The target is a DUF4251 domain-containing protein from Flavobacteriaceae.

Target sequence: MNKFIVITVLLFSMYSSKNNNKIESAIDYKGIIIENAEYTMQIDIEKAENNLANLIVKMELKNGSHFISPNYKGNASGKFHMDLGDYTAIDFNGNIKEFPKSKLVSGPEGFGNHKANWVTTNTSYTQAINIKSKEDFEVFGRVKFVIEPKCTLEVTTFGIVSKNGILTITSPKC

Starting minibinder sequence: SMFLVTLYVDFDDLEVYLHLYQYDEKRGRFIWRKDRIKNISEDVTLEELIEFAEQTRDDWLNQ

Co-folded model of the target and the binder:
């Protein structure tokens, strides 16, 4: 068991509405948010240098909910996973980054002594992406995982849109 | 602007993980904006941790 302390600090900016240009730009969040009783998920994309971008998924966990990290080396069908459809316009570059890193631990709430990289704290995921098309595109991807203890397969579909070189995340509409 | 900073202090690995949230008035909620990590000593103080939080906020504002 790791020794672990959580500290939460409320901070205010000294820069008020009088210096609003920087603050207003930082407040305009363009990603999507999915919220339910077990978690809040933020999905966003940031363009990097050259033809690279970072797909970012931030997981806030609620009510003791947890899932298995993509970095667990054993067999688990319910591991957190992101995929893209079969498109030529983009592909994933390298491995998903996890922050904070997960550790191999026994499952919470009496899932016996089965060890896995259980994620029980708020964790962010960053997946680098190669942008291979110079033309506008729209592609779709998914975030998939089993959320415990509810034991349901969660599937979130998102769109990545490039328009005039600007990347955005969209929610597909039914 | 209003910010919430959560610090996860791991004394086994001697690291602190920082999540910076910024209040979004349009959505009426905090939005998770930034993550940082820093190595710490066994003797880390609350003052050092708060300074790390304040510097992260300031760096975000000066981006």
């Amino acid at each position: 068991m790791n020794k672990f302390i959580v500290i939460t600090v409320l901070l205010f900016s000294m820069y008020s509405s009088k210096n609003n240009n920087k603050i207003e730009s930082a407040i305009d969040y363009k990603g999507i948010i999915i919220e339910n009783a077990e978690y809040t998920m933020q999905i966003d994309i940031e363009k990097a240098e050259n033809n690279l971008a970072n797909l970012i998924v931030k997981m806030e966990l609620k009510n003791g909910s947890h899932f298995i990290s993509p970095n667990y080396k054993g067999n688990a069908s319910g591991k957190f996973h992101m995929d893209l459809g079969d498109y030529t316009a983009i592909d994933f570059n390298g491995n998903i980054k996890e922050f904070p890193k997960s550790k191999l631990v026994s499952g919470p709430e009496g899932f016996g002594n089965h060890k896995a990289n259980w994620v029980t704290t708020n964790t962010s995921y960053t997946q680098a992406i190669n942008i291979k098309s110079k033309e506008d595109f729209e592609v779709f991807g998914r975030v998939k995982f089993v959320i415990e203890p509810k034991c349901t397969l969660e599937v979130t579909t998102f769109g990545i849109v490039s328009k005039n070189g600007i990347l955005t995340i969209t929610s597909p509409k039914c | 602007s209003m910010f919430l900073v959560t610090l996860y202090v791991d004394f086994d690995d001697l690291e602190v993980y920082l999540h910076l949230y910024q209040y979004d008035e349009k959505r009426g909620r905090f939005i998770w904006r930034k993550d940082r990590i820093k190595n710490i000593s066994e003797d880390v103080t609350l003052e050092e941790l708060i300074e790390f939080a304040e510097q992260t906020r300031d760096d975000w504002l000066n981006q």

All structures and binding effects described here are computed predictions, and none has been measured.

W32F, in the binder's third strand, is predicted to impair binding severely. Trp32 lies against the target's Lys58, Glu60 and Asn122 to Ser124, and its backbone hydrogen-bonds to Gln42. With the smaller Phe, the complex cannot be modelled with confidence, which suggests that the starting design leans on the broad indole contact. It remains the working design.

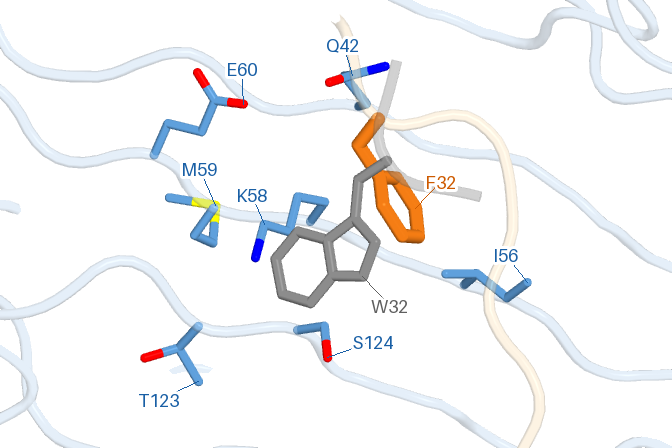
W32F near target Gln42, Lys58, Glu60 and Ser124, with the old side chain gray, the new one orange and target residues blue. Throughout, dashed lines are the polar contacts of just the one model drawn; the text counts only contacts that most of the models share.

I37V, further along that strand, leaves predicted binding essentially unchanged. Val touches the target's Phe99 just as Ile does, so the extra carbon appears dispensable. The mutation is not kept.

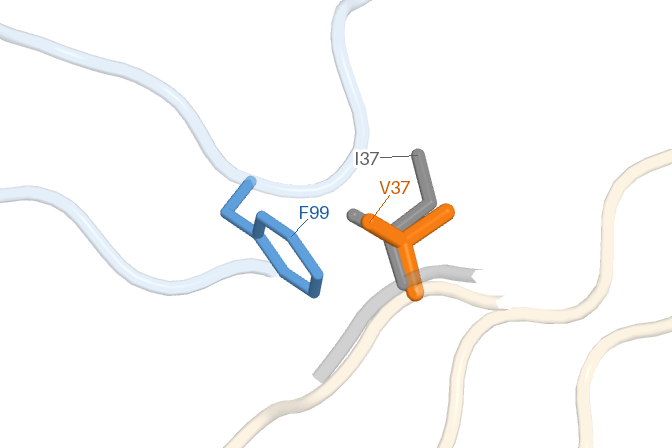
I37V beside target Phe99.

D35R is predicted to impair binding. In the binder's third strand, Asp35 rests on the target's Phe99 and hydrogen-bonds to Ser124. The longer, positive Arg instead reaches the target's Glu46, Ile56 and Thr126. The binder shifts, and its first strand loses backbone bonds to the target's Leu11 and Ser13, a cost the new salt bridge to Glu46 apparently cannot repay.

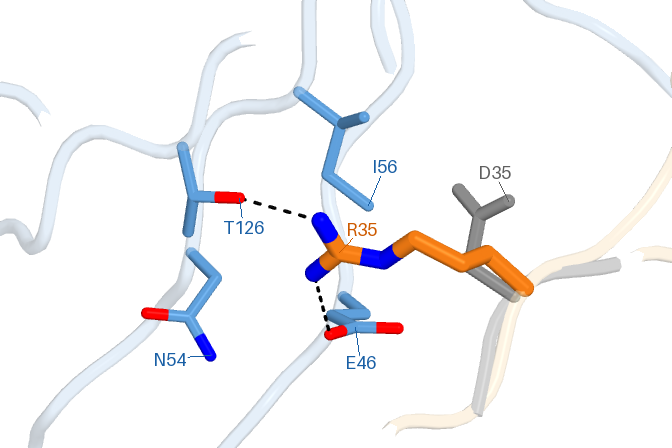
D35R with target Glu46, Ile56 and Thr126, the old binder overlaid on the new pose.

Predicted binding also weakens with L61F, near the end of the binder's helix. Leu61 touches the target's Tyr15, whereas the bulkier Phe meets Ile23 and Ile27. The binder repositions, giving up the backbone bond from its Ser1 to target Ser13 and the salt bridge from its Asp10 to target Lys103. The ring may find hydrophobic partners only at the expense of the wider fit.

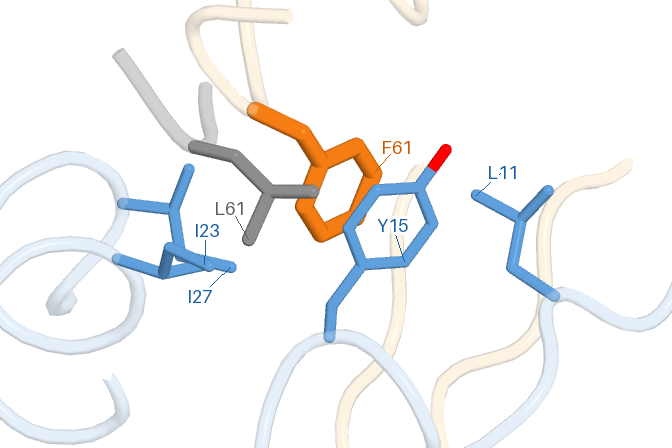
L61F with target Tyr15, Ile23 and Ile27, the old binder overlaid on the new pose.

I31T is predicted to impair binding sharply. Ile31, in the binder's third strand, sits against the target's Tyr29, and the Thr variant yields no reliable complex. Thr keeps the branched shape that suits a strand but is smaller and polar, so hydrophobic cover for the aromatic ring is probably what matters.

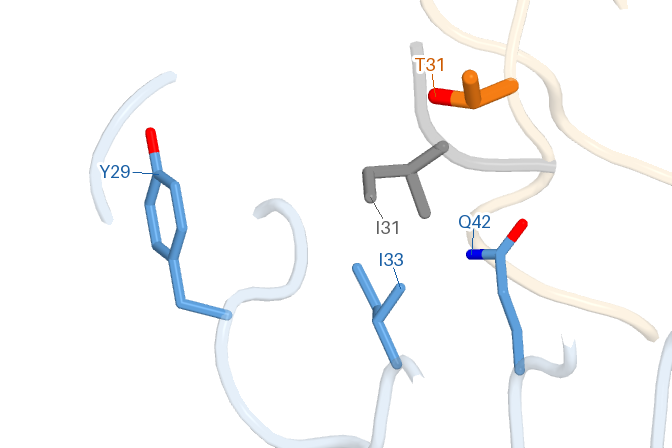
I31T near target Tyr29, Ile33 and Gln42.

Y17F, in the binder's second strand, brings a large predicted loss of binding. Tyr17 contacts the target's Phe99 and Pro100, while Phe retains only Phe99. Farther away, binder Ser1 switches its backbone partner from target Ser13 to Tyr15. No hydrogen bond to the target is seen for the deleted hydroxyl, so the local contacts do not fully explain the size of the effect.

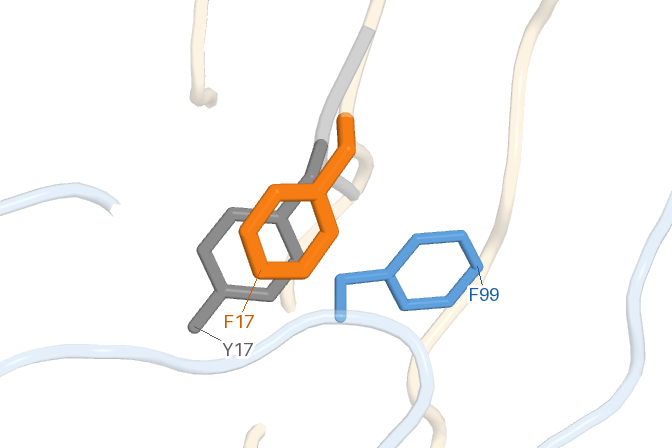
Y17F beside target Phe99, the old binder overlaid on the new pose.

D12Q is predicted to impair binding. Asp12, in the loop after the binder's first strand, touches the target's Asn2 and hydrogen-bonds to the backbone of Lys3. The longer, neutral Gln merely rests against Lys3. The pose moves and the strand pairing slips, with binder Phe3 bonding to target Ser13 in place of Leu11. The short carboxylate may help keep the strands in register in this design.

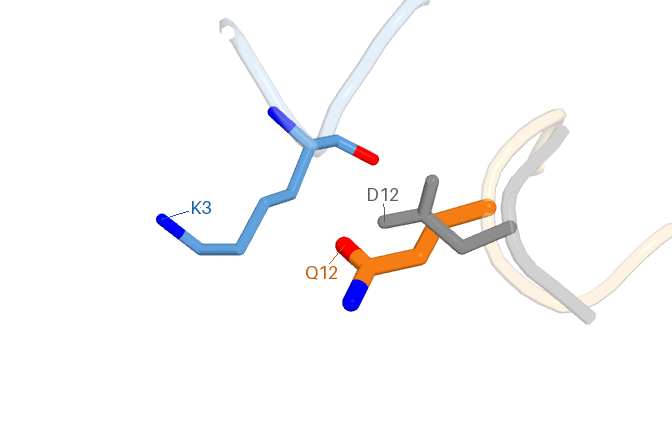
D12Q beside target Lys3, the old binder overlaid on the new pose.

Y8M makes no appreciable difference to predicted binding. In the binder's first strand, Tyr8 lies on the target's Phe4 and Val6. Met holds on to Phe4 and exchanges Val6 for Thr121, so a flexible hydrophobic chain seems able to stand in for the ring. The working design retains Tyr.

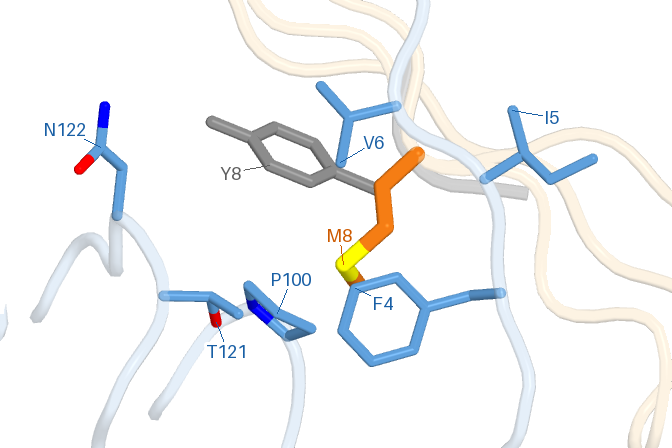
Y8M among target Phe4, Val6 and Thr121.

With S1I, at the tip of the same strand, binding is predicted to be impaired. The backbone of Ser1 bonds to the target's Ser13, but that of Ile bonds to Tyr15. Binder Phe3 also loses its side-chain contact with target Leu11, and binder Arg57 its hydrogen bond to the backbone of target Phe12. A bulky hydrophobic residue here may pull the end of the pairing out of place.

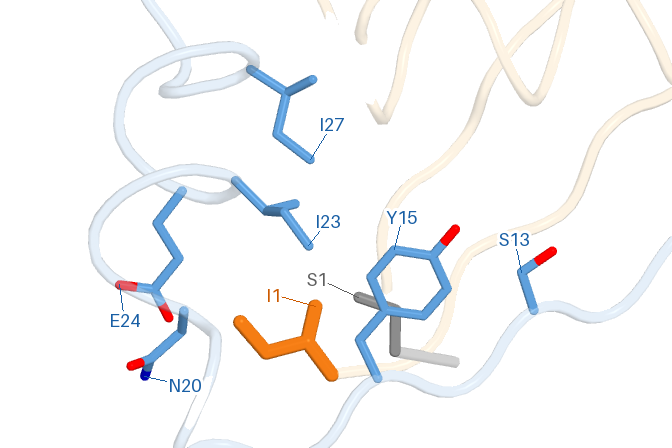
S1I near target Ser13 and Tyr15.

R33N is predicted to be neutral for binding. Arg33, in the binder's third strand, only grazes the target's Ala26 to Tyr29 and Lys58. Asn forms a hydrogen bond to Lys58 through its backbone, with no evident benefit, and is not carried forward.

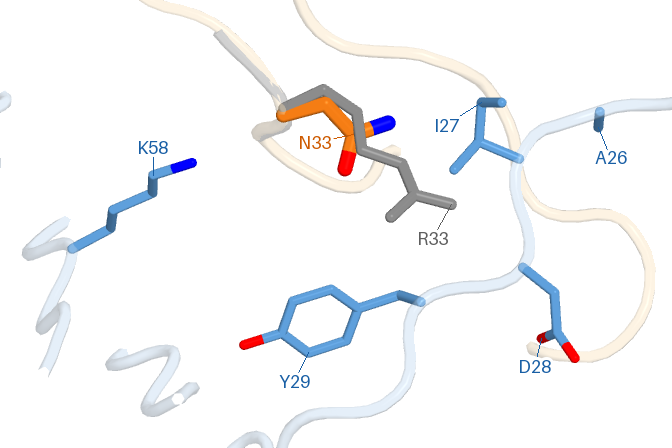
R33N near target Ile27, Asp28, Tyr29 and Lys58.

F3L, in the binder's first strand, is predicted to impair binding. Phe3 both pairs with the target's Leu11 and covers its side chain. Leu keeps the backbone bond but leans on Ser13, a poorer partner for a hydrophobic group. Despite new contacts elsewhere, the binder loses its Ser1 bond to target Ser13 and the salt bridges from its Asp10 and Asp13 to target Lys103. The ring probably helps seat the whole strand.

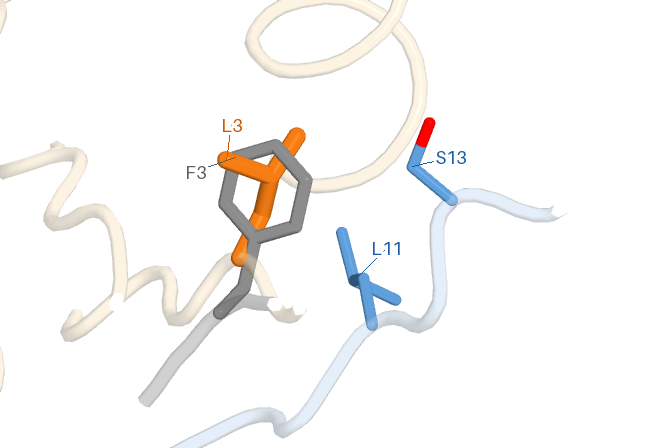
F3L with target Leu11 and Ser13.

The helix mutation A53M lowers predicted binding as well. Ala53 scarcely reaches the target's Leu11. Met extends to Val9, but binder Leu46 loses contact with target Ile7. The longer chain may crowd the target's strand against the helix, displacing one hydrophobic contact to make another.

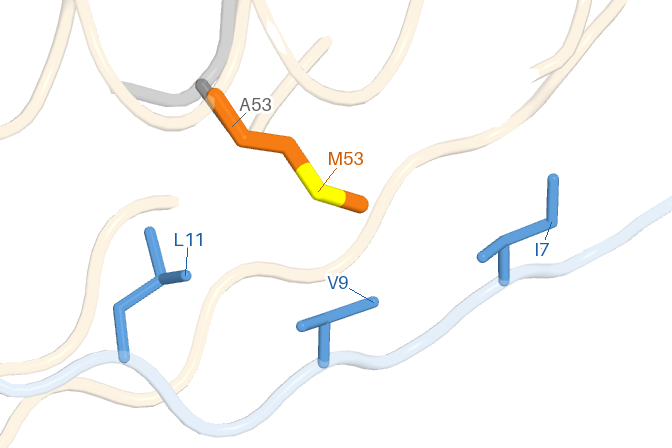
A53M near target Ile7, Val9 and Leu11.

R33K leaves predicted binding about where it is. Like Asn, Lys replaces the glancing contacts of binder Arg33 with a backbone hydrogen bond to the target's Lys58. Keeping or removing the positive charge thus seems to matter little, and Arg stays.

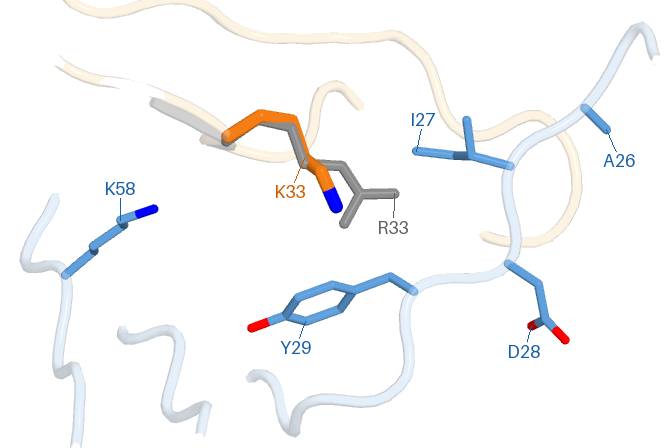
R33K near target Ile27, Asp28, Tyr29 and Lys58.

L7F is predicted to impair binding greatly. Leu7, midway along the binder's first strand, meets the target's Ile7 through both backbone and side chain. Phe preserves these contacts and adds target Val9, yet the binder shifts and its Ser1 and Phe3 lose their bonds to target Ser13 and Leu11. The ring is probably too large for this part of the pairing.

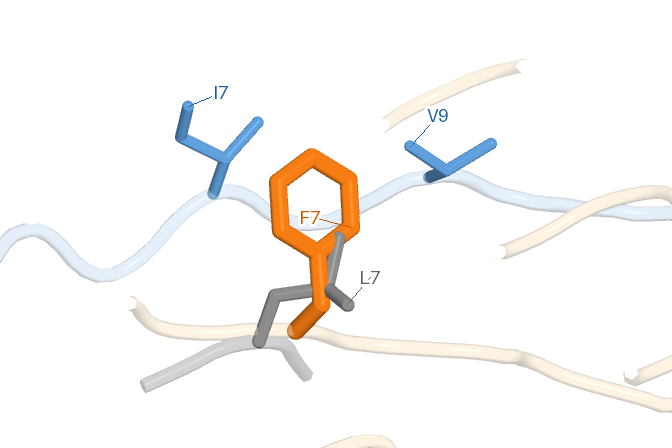
L7F with target Ile7 and Val9, the old binder overlaid on the new pose.

For W32Y, the prediction is a severe loss of binding. As with Phe, no dependable pose emerges once binder Trp32 is taken off the target surface around Lys58 and Ser124. A hydroxyl on the smaller ring evidently does not make up for the indole in the starting design.

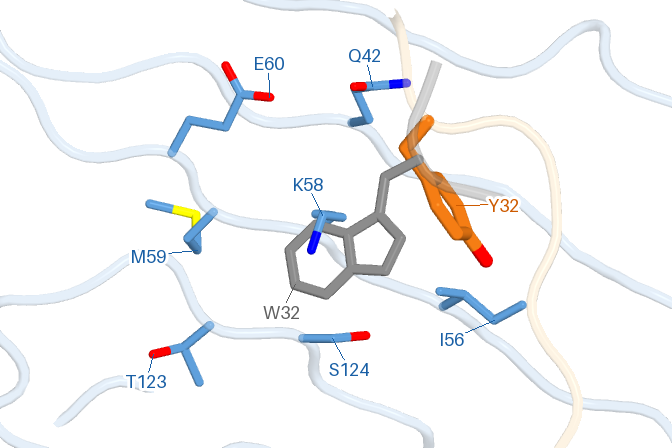
W32Y near target Gln42, Lys58, Glu60 and Ser124.

T6N is predicted to improve binding. Thr6, in the binder's first strand, only brushes the target's Val6 to Thr8. The amide of Asn reaches farther and hydrogen-bonds to Thr8, plausibly reinforcing the middle of the pairing. Binder Tyr17 also gains contact with target Phe4. The benefit comes even though binder Gln22 leaves target Ile27 and binder Asp24 approaches the like-charged target Asp28. This variant becomes the working design.

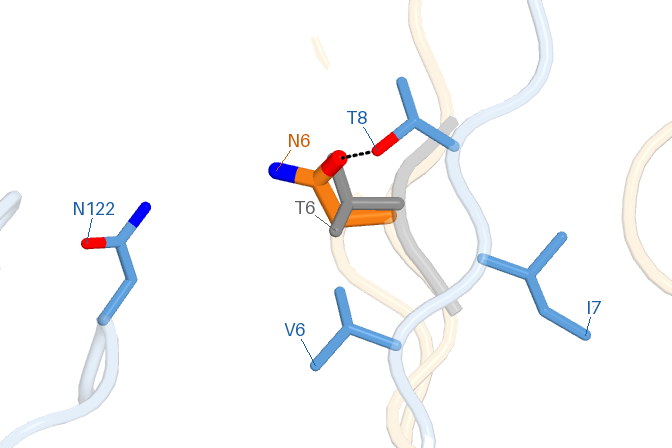
T6N beside target Val6, Ile7 and Thr8.

Adding S1D has no clear effect on predicted binding. Unlike Ile, Asp preserves the backbone bond between the binder's first residue and the target's Ser13, consistent with small polar residues suiting this tip. The working design keeps Ser.

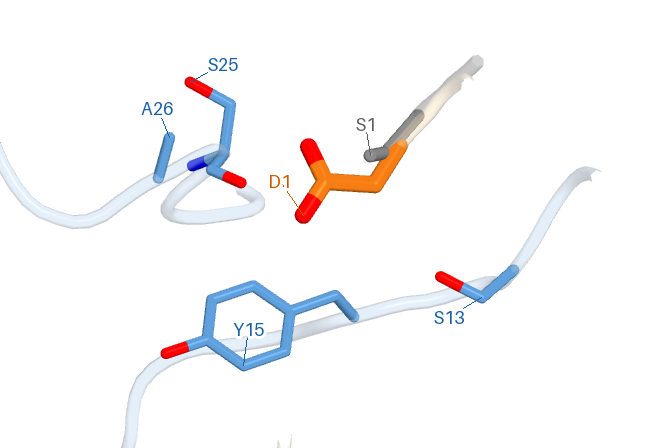
S1D near target Ser13 and Tyr15.

W32F, now made alongside Asn6, is predicted to improve binding. In the working design, Trp32 touches the target's Lys58 and Asn122 to Ser124, with backbone bonds to Gln42 and Lys58. Phe retains the Gln42 bond and the packing on Lys58 and Ser124. Binder His19 gains contact with target Lys58 and binder Tyr8 with target Pro100, while binder Tyr21 loses its bond to target Asn122.

The same mutation is very damaging in the starting design, and Asn6 is the only difference between the two backgrounds. One reading is that a better-anchored first strand makes the broad indole unnecessary, leaving a smaller ring free to let its neighbors settle closer. The contacts alone do not establish this. The double mutant becomes the working design.

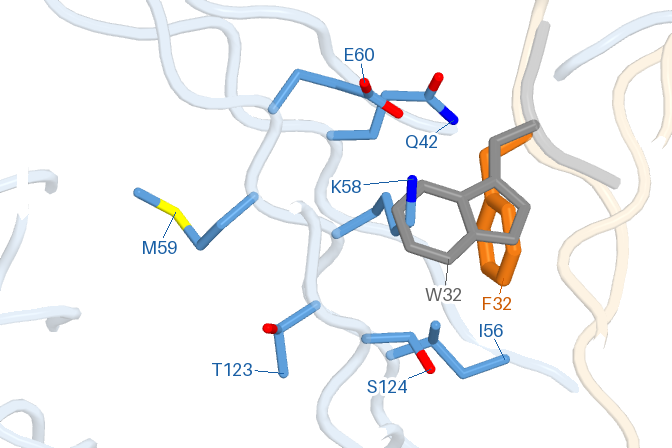
W32F in the Asn6 background, near target Gln42, Lys58 and Ser124.

K26R is predicted neither to improve nor to impair binding. From the loop between the binder's second and third strands, Lys and Arg each form a salt bridge with the target's Asp28, so either positive group seems to serve. Lys is retained.

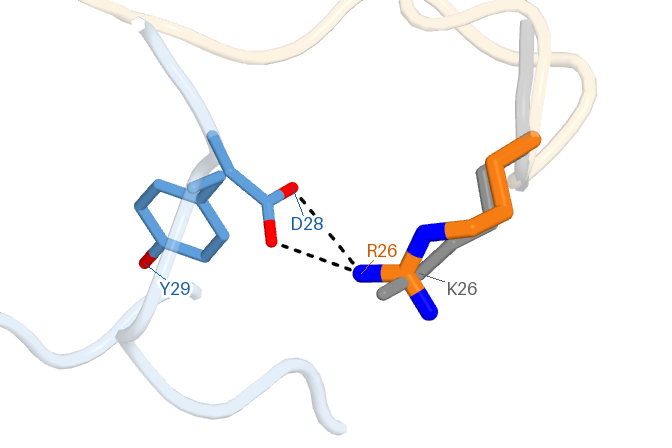
K26R near target Asp28 and Tyr29.

The best design overall carries T6N and W32F. It is predicted to bind far better than the starting design, and its interface is modelled with confidence.

Final sequence: SMFLVNLYVDFDDLEVYLHLYQYDEKRGRFIFRKDRIKNISEDVTLEELIEFAEQTRDDWLNQ

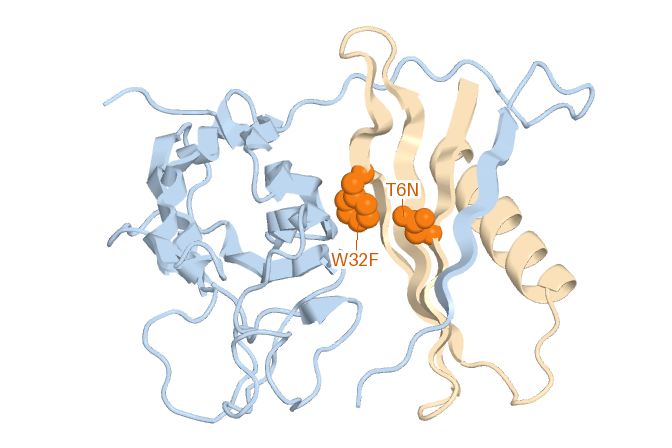
The final complex, with the target pale blue, the binder pale orange and the side chains changed by T6N and W32F as orange spheres.

The predictions favor a binder whose first strand pairs in register with the target's Ile5 to Ser13. Along that binder strand, they favor a small polar residue at position 1, Phe at 3 over target Leu11, Asn at 6 to bond with target Thr8, and Leu at 7 against target Ile7. Position 8 accepts Tyr or Met. Binder Asp10 and Asp13 complement target Lys103, and Asp is preferred to Gln at 12, at least in the starting design.

The rest of the binder's sheet does best in the models with Tyr17 on target Phe99 and Pro100, hydrophobic Ile31 on target Tyr29, and short Asp35 by target Ser124. Position 32 favors an aromatic ring against target Lys58 and Ser124: Trp when position 6 is Thr, and Phe once it is Asn. There is latitude at binder positions 26 (Lys or Arg), 33 (Arg, Lys or Asn) and 37 (Ile or Val).

The predictions argue against added bulk at binder positions 1, 7, 53 and 61, Arg at 35, and trimming Phe3, Tyr17 or Ile31. New contacts tend not to help predicted binding when they come at the cost of the strand pairing, and a mutation that fares poorly in one background can be worth retesting in another.